# Designing a nanobody against a bacterial YCII-related protein

## The starting design and how it sits

The starting design is a 124-residue nanobody (VHH) that rests two of its loops, CDR2 and CDR3, against a largely helical patch of a bacterial YCII-related domain-containing protein. No binding has been measured: every structure and outcome here is a computer prediction.

Target sequence: MAVNRKPTTVAASGLTKDEDVKEYVCLLTPVRETFLDDATDEENRIVEEHFRYLEDLLAKGRLILAGRCLDGPPGIVVFEAESADAAEGIMNNDPAVKAGIFRAEVHPYRVALLRSG

Starting nanobody: QVQLVESGGGLVQPGGSLRLSCAASGFTIDDYSMAWFRQAPGKEREGVSWLNNVFGLKTYVDSVKDRFTISRHNANNTVYLQMNMLKPEDTAIYYCAAGRPSGLDKGADEFDYWGQGTQVTVSS

Predicted starting complex, target first:
């Protein structure tokens, strides 16, 4: 959708919850195949930092949900960002991604249904 | 009512193996972090192995790495501790514990529910 919009209802600046993607999903996969079974003390420390990083995103209103598959990878992080580049930046700053413990795969996403709390 | 029942302890020679079981009732083991602790006579209780619910990680105290393996069987709602290459210093009462730490905290104070323990004795 073009920035130049319908004259009657939408200002020319106008991206609201518009056609720009604001929601992203990141799939997090451990780089080491046996990570879940034999994580080192250093890896555990960094995973704790990763948890605090996501808690901060939640507190700032950016995180929609985070969780993991119980039968193995991946972890799932659904969040808001201003652009695809910003979304990549947010996940590249995750301590576990920076340390090479998790591989991050970021996709534009649509939250179609969400249970209200 | 939450209940944890350990079994599988006993007397074993050095180098031998035992498999401890922790049968849980009143909750689903996937909803809790599960752990094994042990207490030798005259010593403080120490953590042995953890299965962290939040991250899905299995961790071990250094003295048992490569000898002990924690696992779970969801159909039986049971957590196991496979103990191989047992040493006299592994002699202790072993306790199963369940809790909901928000992170990777492994201290006994993070665990709300405890079994009565099962004795493991490693002696020639």
């Amino acid at each position: 959708m073009a920035v130049n919009r319908k004259p009657t209802t939408v200002a020319a600046s106008g991206l609201t919850k518009d056609e720009d993607v604001k929601e992203y999903v990141c799939l997090l996969t451990p780089v080491r195949e046996t990570f879940l079974d034999d994580a080192t003390d250093e890896e555990n420390r960094i995973v704790e930092e990763h948890f605090r990083y996501l808690e901060d995103l939640l507190a700032k209103g950016r995180l929609i949900l985070a969780g993991r598959c119980l039968d193995g990878p991946p972890g799932i992080v659904v969040f808001e960002a201003e652009s695809a580049d910003a979304a990549e930046g947010i996940m590249n700053n995750d301590p576990a991604v920076k340390a090479g413990i998790f591989r991050a795969e970021v996709h534009p996403y649509r939250v179609a249904l969400l249970r209200s709390g | 009512q939450v209940q944890l029942v350990e079994s599988g302890g006993g007397l074993v020679q050095p180098g031998g193996s035992l498999r401890l079981s922790c049968a849980a009732s009143g909750f689903t083991i996937d909803d809790y972090s599960m752990a094994w602790f042990r207490q030798a006579p005259g010593k403080e209780r120490e953590g042995v192995s953890w299965l962290n619910n939040v991250f899905g990680l299995k961790t071990y105290v250094d003295s048992v790495k490569d000898r002990f393996t924690i696992s779970r069987h969801n159909a039986n709602n049971t957590v196991y501790l496979q103990m191989n290459m047992l040493k006299p210093e592994d002699t202790a009462i072993y306790y199963c514990a369940a809790g909901r730490p928000s992170g990777l905290d492994k201290g006994a104070d993070e665990f709300d529910y405890w079994g009565q323990g099962t004795q493991v004795t490693v002696s020639s």

Residues are numbered sequentially along each chain, not by an antibody convention.

In CDR2, V54 and F55 lean on the target's F51, with F55 also reaching target V47, while L57 covers the target's F35, L36 and A39. The backbone at binder N53 and V54 hydrogen-bonds to target R68. Binder K58 pairs backbone to backbone with target L36 and forms a salt bridge with target D37.

In CDR3, L104 lies against the target's N44 and V47 and makes a backbone hydrogen bond to target E48. Like charges also meet: binder D105 is near target E48, and framework D62 is near target D41.

Each candidate is made from, and compared with, the best design so far, called the working design. All mutations are in the binder.

## Candidate 1: N52→L + K58→Y + G103→L

As a result of N52→L + K58→Y + G103→L, predicted affinity falls sharply. Binder N52 and G103 only graze the target's R68 and E48, respectively, whereas K58 holds target L36 and D37. Tyrosine cannot supply lysine's salt bridge, but the candidate has no reliable pose, and the blame cannot be divided among the mutations.

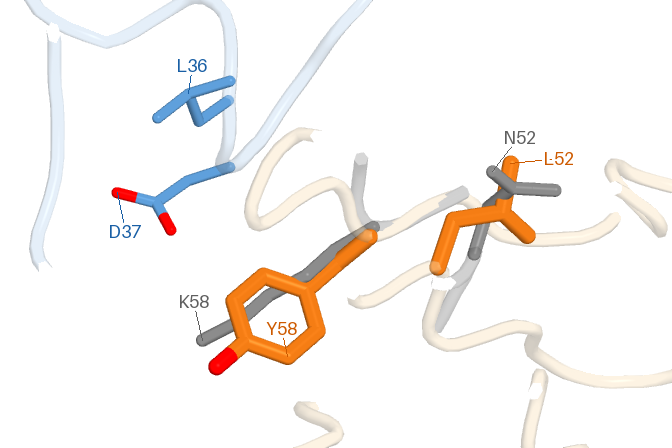
K58→Y and N52→L laid onto the earlier pose near target L36 and D37, with old side chains gray, new ones orange and target residues blue. Here and below, any dashes link polar atoms that lie close in one sampled model; the text follows the consensus of the predictions, so the two can differ.

## Candidate 2: G56→R + L57→F + L104→F

For the G56→R + L57→F + L104→F variant, modelled affinity declines steeply. Both leucines make nonpolar contacts in the working design, and G56 sits at the edge of the target's L36 and R68. An arginine there could bring crowding and charge repulsion, though with no dependable pose this remains a guess.

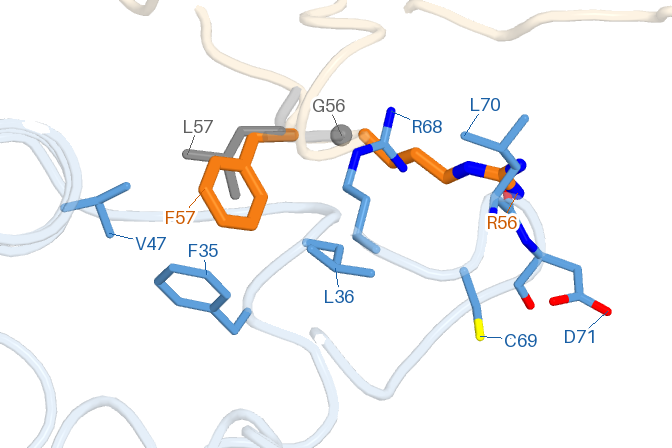
L57→F and G56→R laid onto the earlier pose, with target F35, L36, V47 and R68.

## Candidate 3: L57→F

In the predictions, L57→F alone appears to compromise binding. Leucine fits against the target's F35, L36 and A39, but with phenylalanine the complex cannot be placed with confidence. The larger, stiffer side chain may be hard to accommodate in this version of the interface.

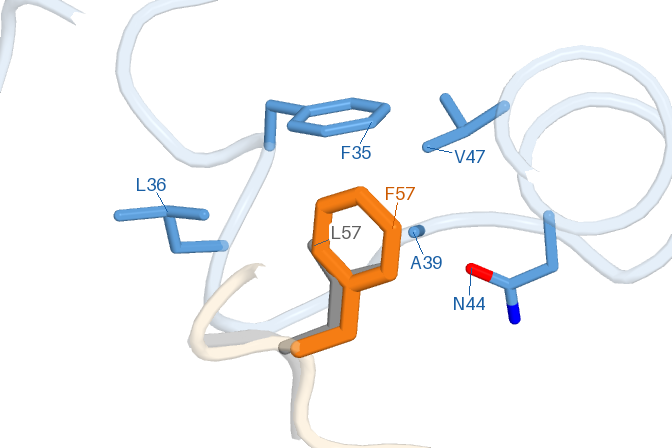
L57→F beside target F35, L36, A39, N44 and V47.

## Candidate 4: L57→G + S102→T + L104→I

With L57→G + S102→T + L104→I, expected affinity drops heavily. Glycine removes the side chain covering the target's F35, L36 and A39. The other mutations put branching next to the CDR3 backbone, where S102 brushes target F51 and L104 meets target N44 and V47. No trustworthy pose emerges to separate these effects.

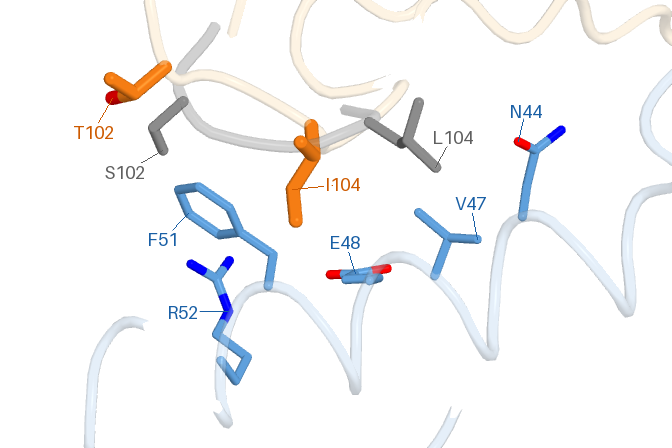
L104→I and S102→T near target N44, V47, E48 and F51.

## Candidate 5: F55→I

For the F55→I variant, predicted affinity declines. Phenylalanine touches both V47 and F51 on the target, while isoleucine reaches only V47. Binder L104 shifts toward target E48 and F51, giving up its contact with N44 and its backbone hydrogen bond to E48. Although binder D105 is no longer close to that glutamate, the lost aromatic contact probably matters more.

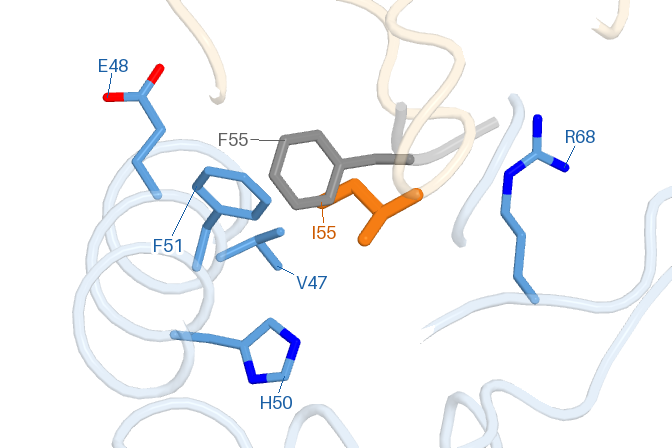
F55→I near target V47, H50 and F51.

## Candidate 6: F55→K

According to the calculation, F55→K appears to compromise binding severely. The ring resting on target V47 and F51 gives way to a flexible, charged chain, and no convincing pose remains. A positive charge is likely a poor match for this nonpolar surface, especially with target R68 nearby.

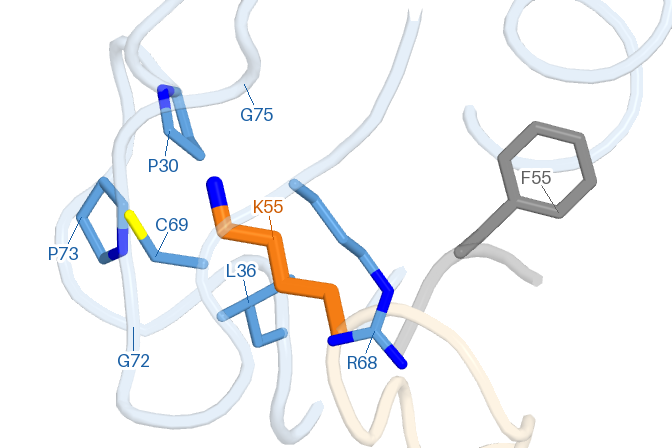
F55→K laid onto the earlier pose, with target L36, R68 and C69 among the residues drawn.

## Candidate 7: K106→R

As a result of K106→R, predicted affinity increases. This CDR3 lysine has no consistent partner, but arginine forms a salt bridge with target D41, plausibly helped by its broad guanidinium group, which can donate several hydrogen bonds.

CDR2 also settles differently. Binder F55 gains target H50, T59 meets target A39, and K58 adds a backbone hydrogen bond with A39 while losing its salt bridge to target D37. K106→R is carried into the working design.

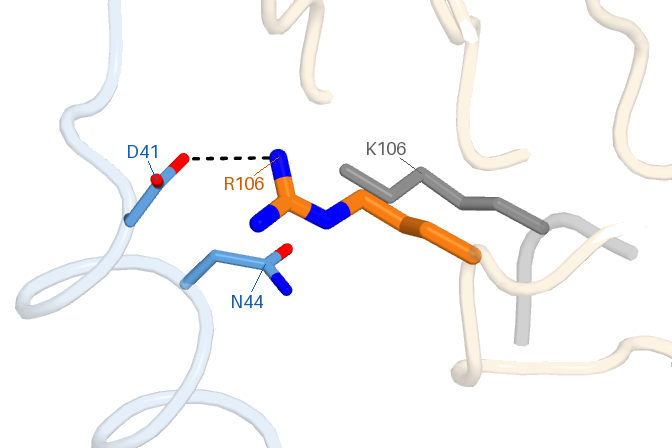
K106→R with target D41 and N44.

## Candidate 8: F55→I

For F55→I, now alongside R106, computed affinity declines sharply. Here phenylalanine spans the target's V47, H50 and F51, with a backbone hydrogen bond to R68. Isoleucine only rests against V47 and R68. Binder K58 regains its salt bridge with target D37 but loses the backbone bond to A39. In both backgrounds isoleucine misses target F51, suggesting that this position needs the reach of a ring.

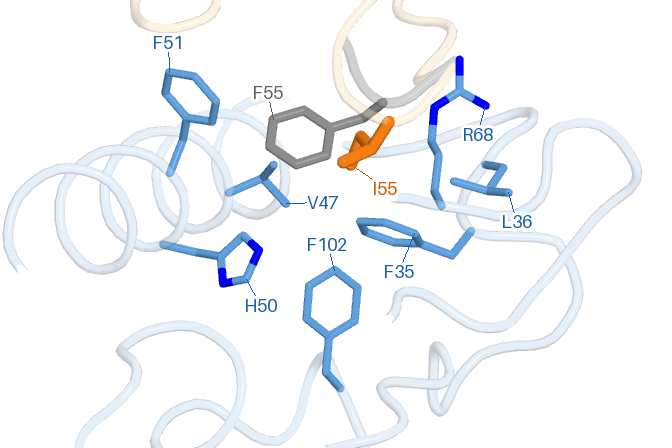
F55→I among target V47, H50, F51 and R68.

## Candidate 9: T59→M

In the predictions, T59→M appears to weaken binding. Threonine touches the target's A39 and N44, and methionine keeps only N44. Neighboring binder K58 also loses its backbone bond to A39. The compact threonine may let this stretch of CDR2 lie closer to the target.

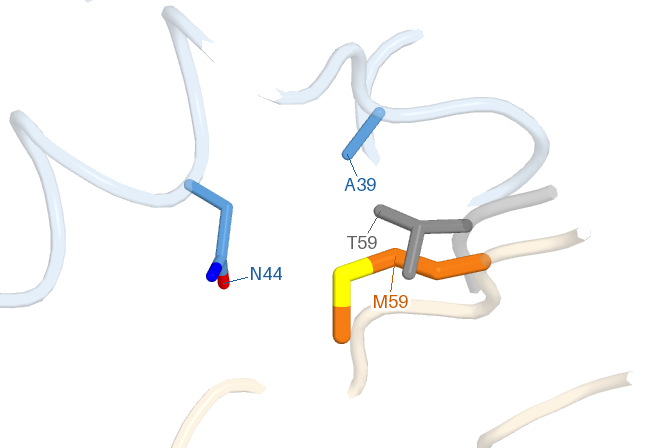
T59→M beside target A39 and N44.

## Candidate 10: L57→F + R100→N + L104→F

With L57→F + R100→N + L104→F, predicted affinity rises. Binder F57 keeps leucine's contacts with the target's F35, L36 and A39 and extends to N44 and V47. At position 104, leucine by now leans on target E48, whereas phenylalanine covers V47, E48 and F51 and makes a backbone hydrogen bond to N44. Neither residue at position 100 engages the target steadily.

Wider coverage of the helix is a plausible explanation, but no single mutation can take the credit. L57→F alone fared worse in the starting design, so its effect may depend on its surroundings. All three mutations join the working design.

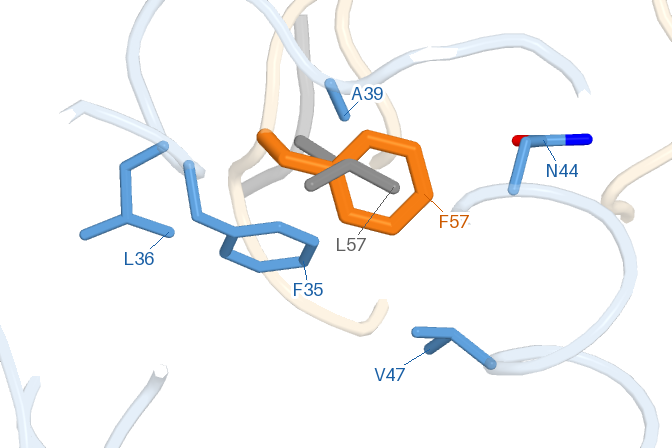
L57→F with target F35, L36, A39, N44 and V47.

## Candidate 11: G56→S

For the G56→S variant, modelled affinity declines. Glycine scarcely meets the target's L36 and R68, and serine adds a hydrogen bond to R68. Elsewhere, binder R106 loses its contact with target N44. The loop may rely on glycine's small size or backbone freedom: an extra hydrogen bond need not pay for a disturbed fit.

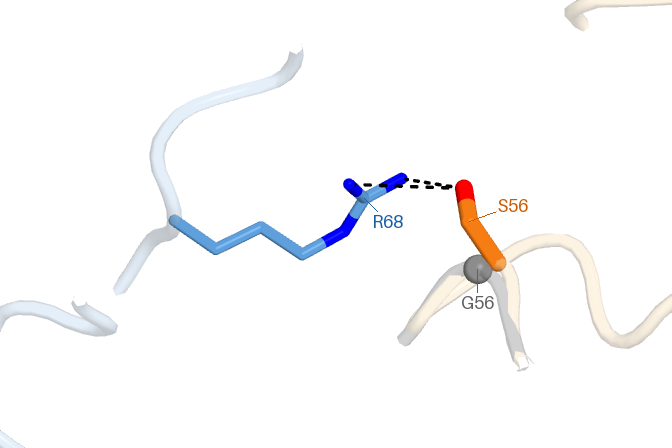
G56→S beside target R68.

## Candidate 12: S102→P

According to the calculation, S102→P appears to boost binding. Serine has no lasting contact here, while proline sets its nonpolar ring against target F51. Proline also restricts the backbone, which may help hold CDR3 in a suitable shape. The working design takes on S102→P.

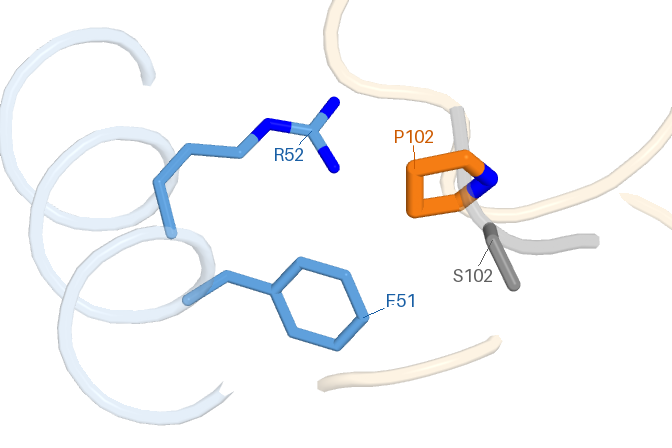
S102→P near target F51 and R52.

## Candidate 13: F104→P

As a result of F104→P, expected affinity decreases greatly. Proline retains only the contact with target E48, giving up V47, F51 and the backbone hydrogen bond to N44. Binder D62 also comes close to the like-charged target D41. Proline is much shorter than phenylalanine and lacks a backbone NH, either of which could matter here.

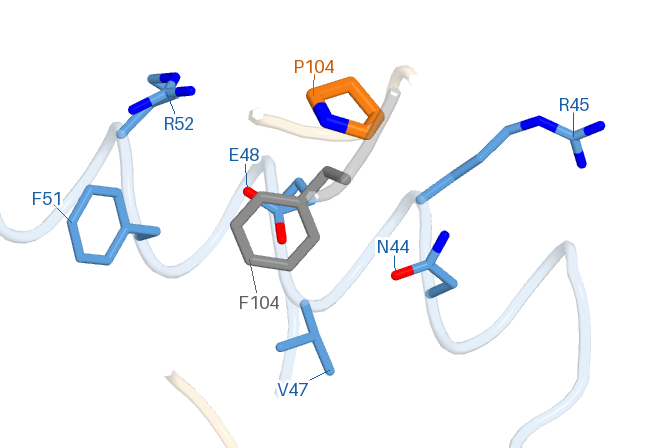
F104→P facing target N44, V47, E48 and F51.

## Candidate 14: V54→F + G56→E + D105→S

For the V54→F + G56→E + D105→S variant, predicted affinity falls steeply. Serine removes a negative charge near target E48, which looks helpful in principle. The other mutations, however, add bulk where V54 meets target F51 and R68 and where G56 has no side chain. Crowding in CDR2 is possible, but there is no reliable pose to confirm it.

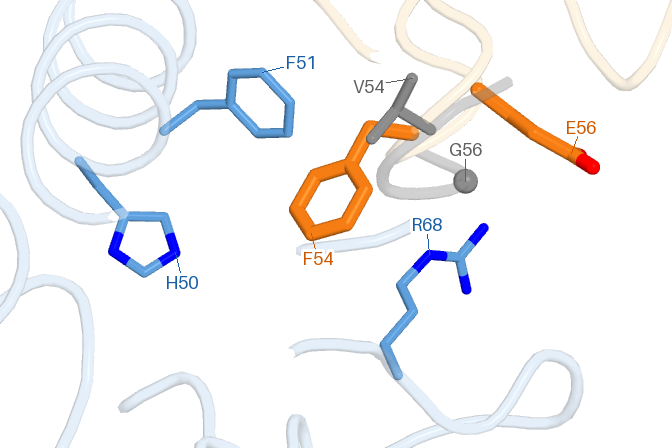
V54→F and G56→E near target H50, F51 and R68.

## Candidate 15: V54→I + F55→Y + P102→Y

In the predictions, V54→I + F55→Y + P102→Y appears to be neutral. Binder I54 keeps valine's contacts with target F51 and R68. Y55 preserves the ring's contacts with target V47, H50 and F51 and adds a hydrogen bond to H50. Y102 only skims target F51 and R52, where proline sat against F51. Gains and losses may cancel, and the working design stays unchanged.

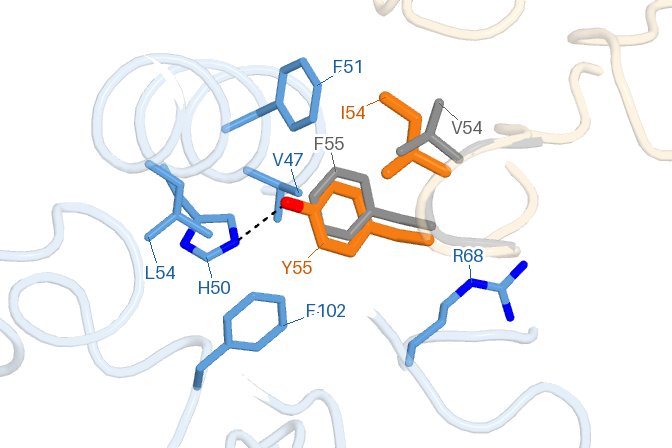
F55→Y and V54→I with target V47, H50, F51 and R68.

## Candidate 16: F104→Y

With F104→Y, computed affinity decreases. Both rings lie against the target's V47, E48 and F51, and both residues keep the backbone hydrogen bond to N44, so the contacts do not explain the result. One possibility is that the hydroxyl sheds water without finding a partner.

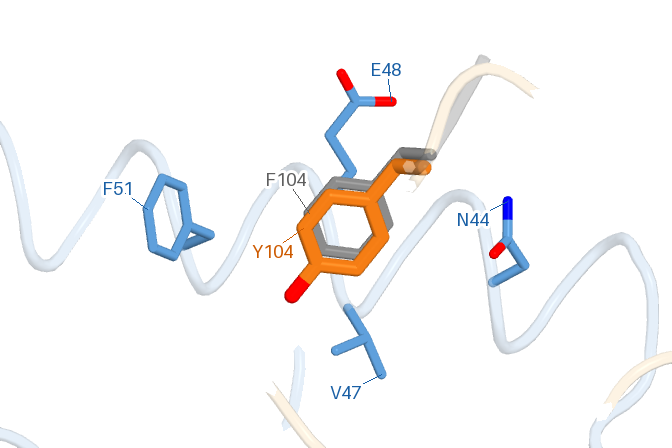
F104→Y against target N44, V47, E48 and F51.

## Candidate 17: F57→L + F104→L + R106→K

For the F57→L + F104→L + R106→K variant, predicted affinity declines sharply. These mutations restore starting residues while leaving binder N100 and P102 in place. L57 no longer reaches target N44 or V47, and L104 makes only glancing contact with the helix. K106 still forms a salt bridge with target D41 but loses N44, so arginine may offer more than charge. The result supports the three larger side chains as a group.

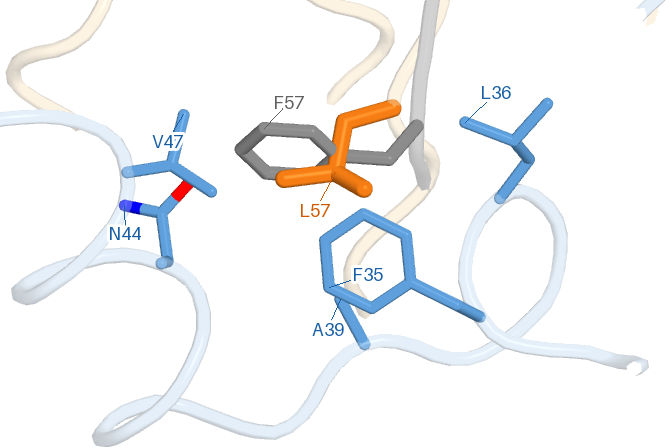
F57→L beside target F35, L36, A39, N44 and V47.

## Candidate 18: F55→I + F104→Q + D105→H

According to the calculation, F55→I + F104→Q + D105→H appears to compromise binding badly. Both rings that share the target's V47 and F51 are removed, and no dependable pose results. Any benefit from replacing the aspartate near target E48 cannot be seen separately.

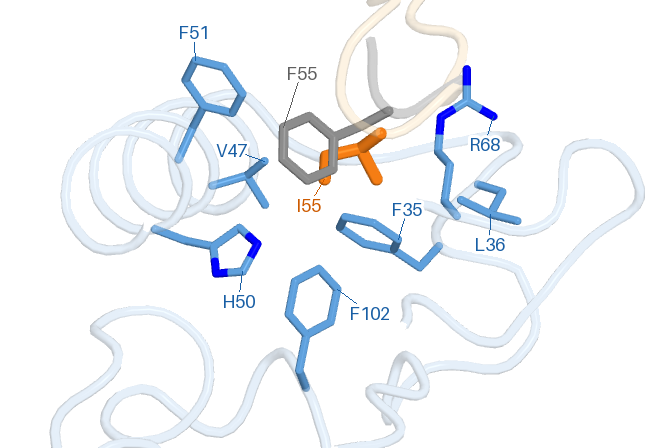
F55→I near target V47, H50, F51 and R68.

## The final design

The best design overall is candidate 12, which carries L57→F + R100→N + S102→P + L104→F + K106→R. It is predicted to bind far better than the starting nanobody, and its interface is modelled with confidence.

Final sequence: QVQLVESGGGLVQPGGSLRLSCAASGFTIDDYSMAWFRQAPGKEREGVSWLNNVFGFKTYVDSVKDRFTISRHNANNTVYLQMNMLKPEDTAIYYCAAGNPPGFDRGADEFDYWGQGTQVTVSS

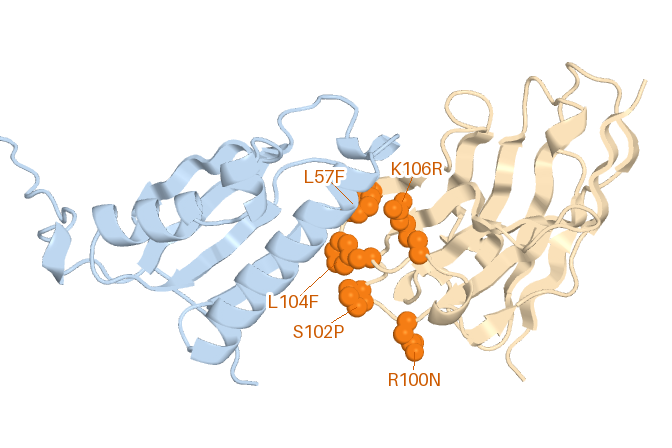
The whole final complex, with the target pale blue, the binder pale orange and the side chains that differ from the start as orange spheres.

## What this target wants from a binder

The predictions favor broad nonpolar coverage of the target's V47 and F51 and the adjoining F35, L36 and A39. Binder position 55 needs an aromatic ring: phenylalanine serves, and tyrosine is tolerated in one combination. Phenylalanines at 57 and 104 are favored together, in a design that also has N100 and R106. Valine at 54 and proline at 102 complete the cover on target F51.

Around this core, the predictions favor arginine at binder 106, facing target D41 and N44, and backbone hydrogen bonds from binder N53 and V54 to target R68 and from binder K58 to target L36 and A39. Glycine at 56 and threonine at 59 are best kept.

They disfavor isoleucine or lysine at binder 55, proline or tyrosine at 104, serine at 56 and methionine at 59. Binder D105 remains near target E48, but it is only ever replaced alongside other mutations, so the value of removing that charge is unresolved.